# A nanobody against ParM, change by change

The target is chromosome segregation protein ParM.

Target sequence: MNKKNRLSKNQKDALFILALLESKNKTNPVAVTKVRSMVESTRAGVLDPSNFRKGIHMLASRGLIEVGRYKDLSLAMKLTSLGRHDAAKIYRERTGEQLDIKNTEDEQITIFDNKEGLHHDI

Starting nanobody, numbered sequentially along the chain: EVQLVESGGGLVQPGGSLRLSCAASGYTSSISFVGWYRQAPGKGREFVAAIARGGRTDYADSVKGRFTISRDNSKNTVYLQMNSLRAEDTAVYYCAATGEDNIFTYYWGQGTQVTVSS

This is the structural model for those sequences.
Amino acid sequence: MNKKNRLSKNQKDALFILALLESKNKTNPVAVTKVRSMVESTRAGVLDPSNFRKGIHMLASRGLIEVGRYKDLSLAMKLTSLGRHDAAKIYRERTGEQLDIKNTEDEQITIFDNKEGLHHDI
Amino acid sequence: EVQLVESGGGLVQPGGSLRLSCAASGYTSSISFVGWYRQAPGKGREFVAAIARGGRTDYADSVKGRFTISRDNSKNTVYLQMNSLRAEDTAVYYCAATGEDNIFTYYWGQGTQVTVSS
């Protein structure tokens, strides 16, 4: 359905920030508040925290990110393998560079398989 | 090592109330928070409410003021009191917990159906 593929501007910006951080080897969980702050700095504006969190939960419900919580219940997030695909596309569109996507789980199966893996697209 | 069992779902009319329970067993000392999530047909799983070991709570905006999460540590049980139920609250409700060692590794219950229909 068309709604499942549509990403809001905030959601695209969040995926871009996560890809940017991974390109700099910052692949550990990232606080949602930090990502929102980074999005705000690129826009020279302020985002509503509730609306931003809603978009993050929707990304999680679509399987594009995982959401966790620190002990104080503050939100943390990271890309899934599926989400890295979308994020890499956005990253390339905005920077002109390919994101070097690394899964912490091995993709050894693709070495033994003549079929294209999910991450062969740039 | 941690098992979660939900109960309390059912059929209720709009404006009605239900109280869901999530009983935890096994190695429960490792749990840092328990949350409720729901999944409506054809939709992804969405966050509803969470309660941390220290008692701090969080709620989705769509349920604030209507749902209350609470905990009875003596019973290793977390409750979701759902008031003023609406048709859009119809979903399978899942209890979930995560431990201190990996905040992305969730233990899930099997879910309990909540249906709000006239």

All structures and outcomes here are computed rather than measured, reflecting how a structure prediction model judges each variant's interface.

Round 1. The predicted effect of F104W, in CDR3, on binding is negative. The nanobody cannot be placed reliably on ParM with either phenylalanine or tryptophan here, so there are no contacts to explain the loss. The starting sequence remains the template, the best design so far, on which each round builds.

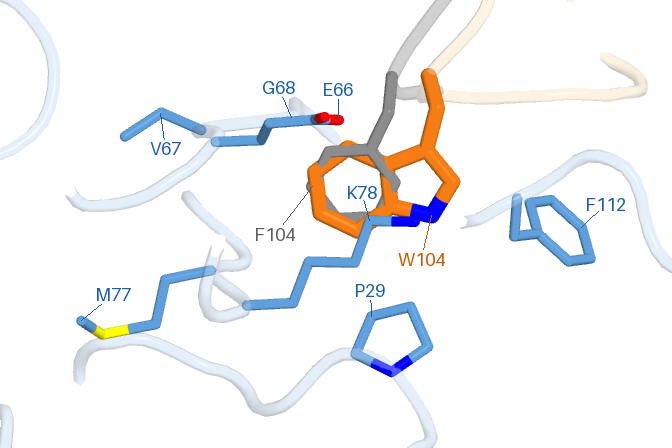
F104W near ParM Pro29, Glu66, Val67 and Lys78, with the old side chain gray, the new one orange and target residues blue. In every panel, a dashed line is a polar contact in that particular model; a bond that most other predictions lack is treated as absent in the text.

Round 2. With A52N in place in CDR2, predicted binding is stronger than for the template. A credible pose now emerges, in which Asn52 hydrogen bonds to the backbone of ParM Lys71 and rests against ParM Leu73. Alanine's methyl group cannot make that bond, so the amide plausibly helps anchor CDR2 to this target loop. A52N is carried forward.

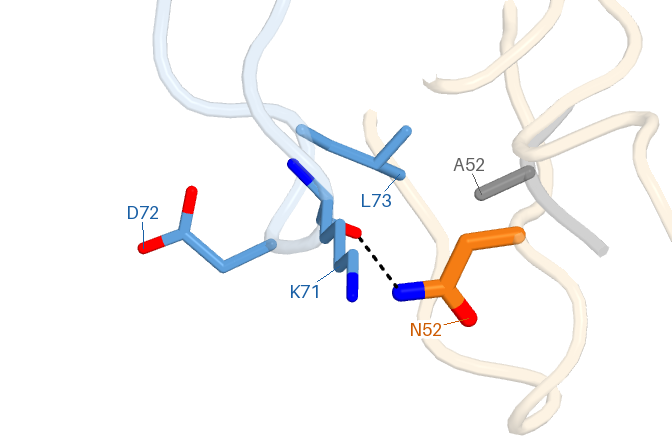
A52N beside ParM Lys71, Asp72 and Leu73.

Round 3. Set against the template, the D101S variant is essentially indistinguishable in modelled binding. Neither aspartate nor serine at this CDR3 position makes a persistent contact with ParM, which may be why the charge seems dispensable. The template keeps Asp101.

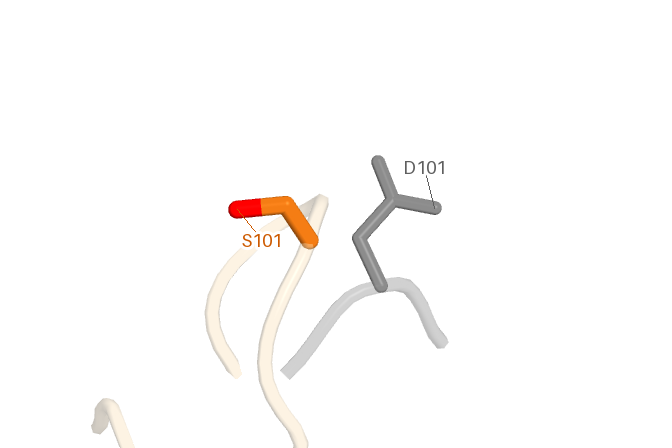
D101S, with the old binder laid onto the new pose and no target residue close enough to draw.

Round 4. I51Y is worth a look, because it is predicted to impair binding. Ile51 in CDR2 only grazes ParM Leu73, yet with tyrosine the pose becomes uncertain. This position usually faces a nanobody's core, so the larger ring may disturb the support for neighbouring Asn52. Ile51 stays.

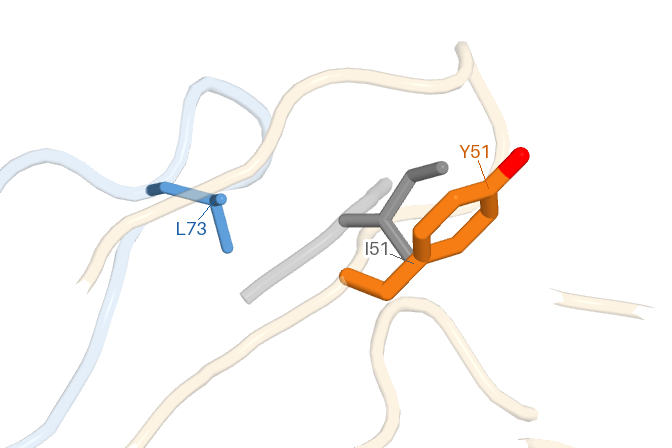
I51Y shown with ParM Leu73.

Round 5. The computed effect of R56N on binding is neutral. Arg56 in CDR2 hydrogen bonds to the backbone of ParM Asp72, whereas the shorter asparagine merely brushes ParM Leu73. The pose also shifts, bringing the nanobody's framework residue Phe47 against ParM His57, which may offset the lost bond. The change is not kept.

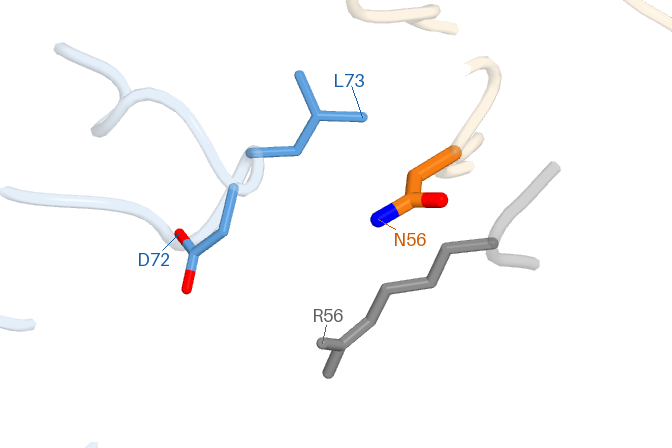
R56N alongside ParM Asp72 and Leu73.

Round 6. With F33I in CDR1, binding is expected to be stronger than for the template. Isoleucine lies against ParM Arg69 and Leu73, just as phenylalanine does, but the nanobody settles into a different pose. The partners alone don't explain the gain; perhaps a compact, branched side chain fits better against the leucine and the arginine's aliphatic stem. F33I joins the template.

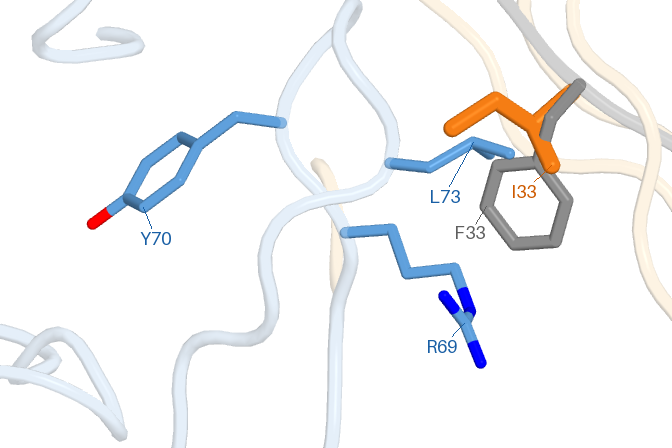
F33I near ParM Arg69, Tyr70 and Leu73, with the old binder superimposed on the new pose.

Round 7. Compared with the template, the D58P variant is far inferior in predicted binding. Asp58 in CDR2 sits against ParM Arg69 and forms a salt bridge with it; with proline, no dependable pose remains. Proline removes the charge, but it also lacks a backbone NH and restricts the chain's geometry, so both lost pairing and local distortion could contribute. Asp58 is retained.

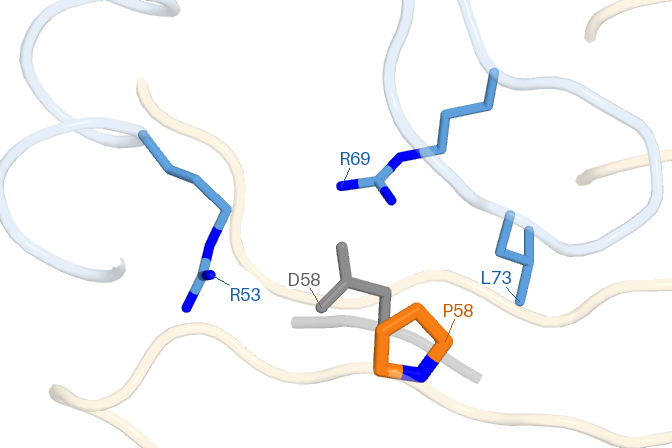
D58P with ParM Arg53, Arg69 and Leu73.

Round 8. I33Y deserves a look, because it weakens modelled binding. Tyrosine meets the same ParM residues as isoleucine, Arg69 and Leu73. Both aromatic residues now trail isoleucine here, suggesting that a broad, rigid ring reaches this patch but fits it less comfortably. The template keeps Ile33.

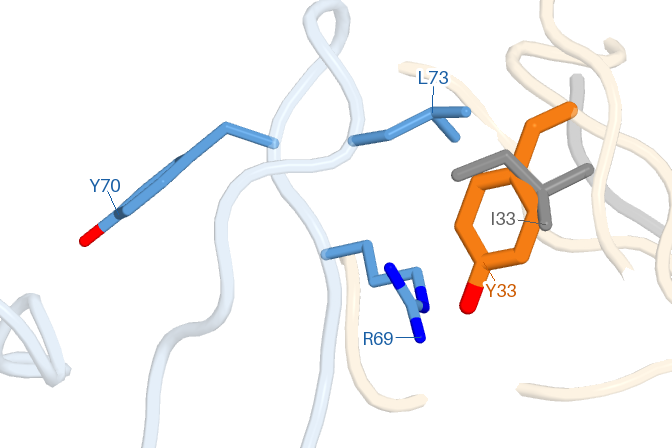
I33Y beside ParM Arg69, Tyr70 and Leu73.

Round 9. The predicted effect of R56K on binding is positive. In the current template, Arg56 leans on ParM Leu73 but no longer bonds to the backbone of ParM Asp72. Lysine makes both contacts. Its flexible chain probably lets it lie along the leucine while reaching the backbone, a combination that asparagine misses in round 5. R56K is carried forward.

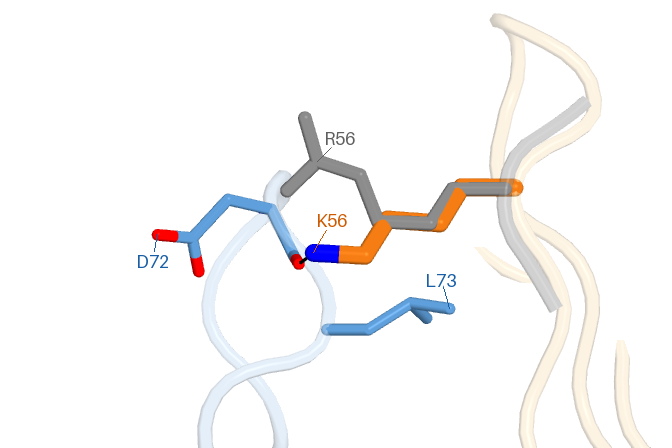
R56K next to ParM Asp72 and Leu73.

Round 10. With V34I in place, computed binding is about the same as for the template. Although it follows Ile33 in CDR1, residue 34 has no lasting contact with ParM in either form, so the extra carbon appears to add nothing to the interface. Val34 stays.

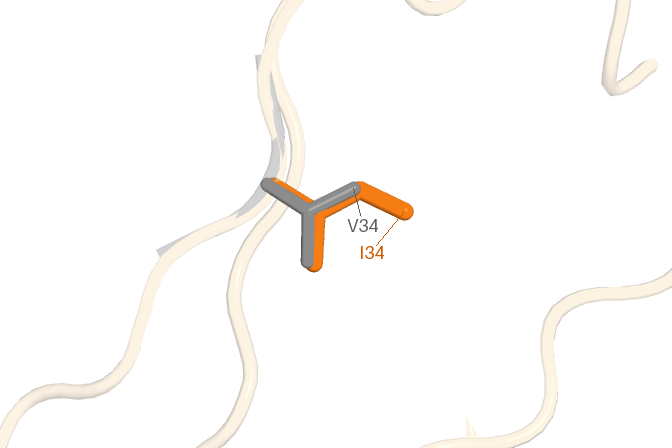
V34I, with the old binder overlaid on the new pose and no ParM residue near enough to show.

Round 11. Set against the template, the Y59Q variant comes out about level in predicted binding. Tyr59 in CDR2 makes only glancing contact with ParM Arg53. Glutamine loses it and the pose shifts, suggesting that this contact contributes little. The template is unchanged.

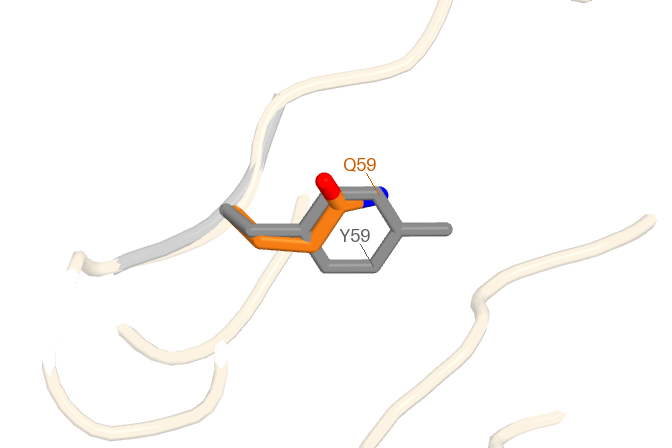
Y59Q, with the old binder laid onto the new pose and no target residue within drawing range.

Round 12. E100Y merits a look, because it is expected to impair binding. Glu100 in CDR3 lies against ParM Lys71 and forms a salt bridge with it, while tyrosine keeps only the packing. Elsewhere, the nanobody's framework residue Asp61 loses its hydrogen bond to ParM Ser50. Either loss, or the ring's bulk, could be responsible. Glu100 is retained.

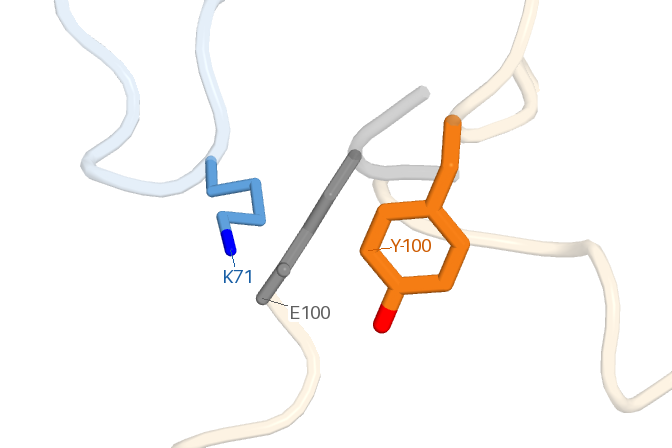
E100Y shown with ParM Lys71.

Round 13. The joint effect of G54S in CDR2 and Y106R in CDR3 on modelled binding is positive. Residue 54 makes no stable target contact before or after. Tyr106 hydrogen bonds to the backbone of ParM Val67, whereas Arg106 finds no regular partner. The gains appear at the nanobody's Ile103, which now meets ParM Pro29 and forms a backbone-to-backbone hydrogen bond with ParM Arg69. Meanwhile, its Asp61 loses the bond to ParM Ser50, and its Phe104 leaves ParM Met77. CDR3 may be seating better along the target strand, but neither change can be credited alone. Both enter the template.

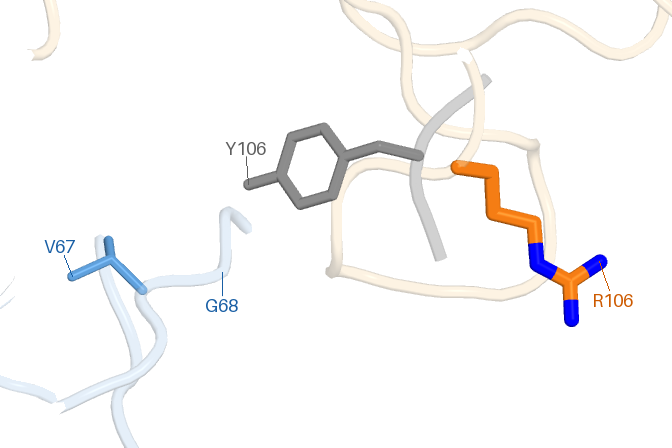
Y106R with ParM Val67 and Gly68.

Round 14. With I33A in place, predicted binding is weaker than for the template. Isoleucine covers ParM Arg69 and Leu73, while alanine scarcely reaches the leucine. Together with phenylalanine and tyrosine, this suggests a preferred size: enough hydrocarbon to fill the space, without an aromatic ring's bulk. Ile33 stays.

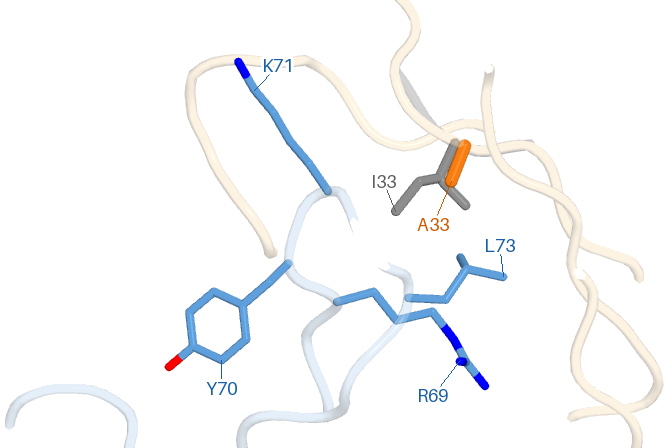
I33A near ParM Arg69, Tyr70, Lys71 and Leu73.

Round 15. Compared with the template, the T105P variant is superior in computed binding. Thr105 has no consistent target contact, and proline only skims ParM Val67. The pose shifts, restoring the bond from the nanobody's Asp61 to ParM Ser50 but breaking the salt bridge from its Glu100 to ParM Lys71. With so little direct contact, proline may act by holding CDR3 in a favorable shape. T105P is carried forward.

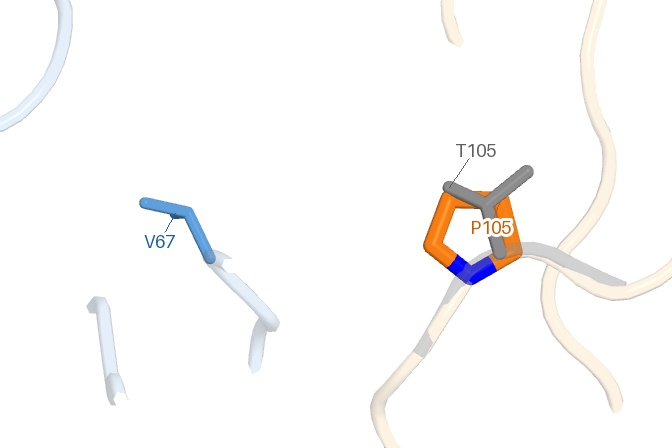
T105P beside ParM Val67.

Round 16. I103M is worth a look, because it leaves predicted binding about where it is. Methionine preserves the backbone hydrogen bond with ParM Arg69 and the packing against ParM Pro29, Arg69 and Tyr70, but loses contact with ParM Gly68. The nanobody's Lys64 also no longer sits near the like charge of ParM Arg53. These differences may cancel, or may matter little while the backbone pairing holds. Ile103 is retained.

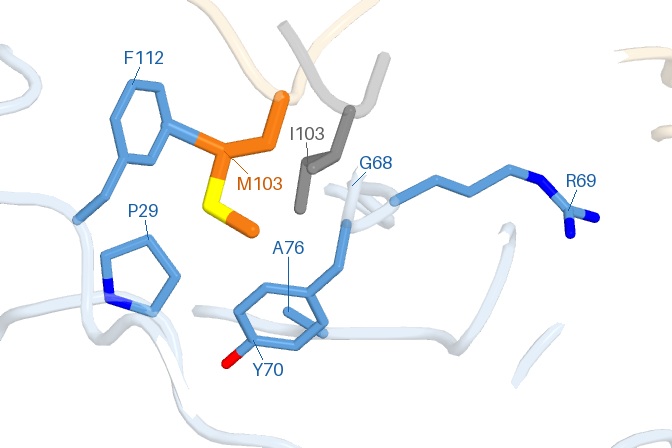
I103M among ParM Pro29, Gly68, Arg69 and Tyr70.

The best design is the template from round 15, carrying F33I, A52N, G54S, R56K, T105P and Y106R. Its predicted binding is far better than the starting nanobody's, and its interface is modelled with confidence.

Final sequence: EVQLVESGGGLVQPGGSLRLSCAASGYTSSISIVGWYRQAPGKGREFVAAINRSGKTDYADSVKGRFTISRDNSKNTVYLQMNSLRAEDTAVYYCAATGEDNIFPRYWGQGTQVTVSS

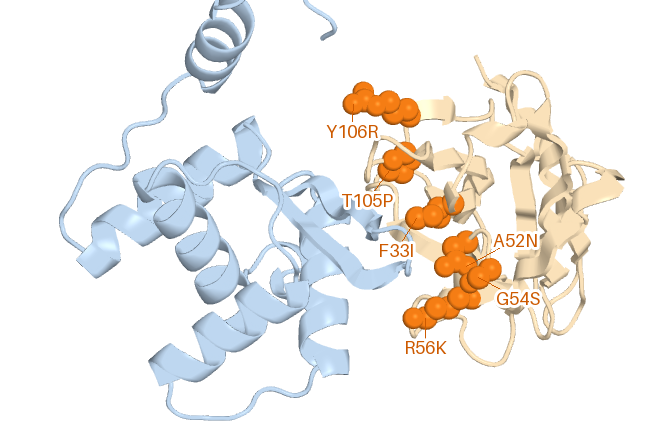
The final complex, with ParM pale blue, the nanobody pale orange and side chains that differ from the start as orange spheres.

The predictions favor a binder that gathers around ParM Arg69 and the adjoining Lys71 to Leu73 turn. On the nanobody, that means a medium-sized aliphatic residue at 33 and an aspartate at 58 to pair with the arginine, supported by Phe47 and Ala50. Asparagine at 52 and lysine at 56 suit the turn, each bonding to its backbone while resting on ParM Leu73.

In CDR3, the models favor a hydrophobic residue at 103, either isoleucine or methionine, whose backbone pairs with ParM Arg69. Next come Phe104, lying across ParM Pro29, Glu66 to Gly68 and Lys78, and a proline at 105. The nanobody's Asp61 hydrogen bond and Glu100 salt bridge seem negotiable, since each is lost in a round that improves predicted binding, and the changes tried at 34, 59 and 101 make little difference. The predictions argue most strongly against proline at 58, and also against aromatic residues or alanine at 33, tyrosine at 51 or 100 and, though tested only without a reliable pose, tryptophan at 104.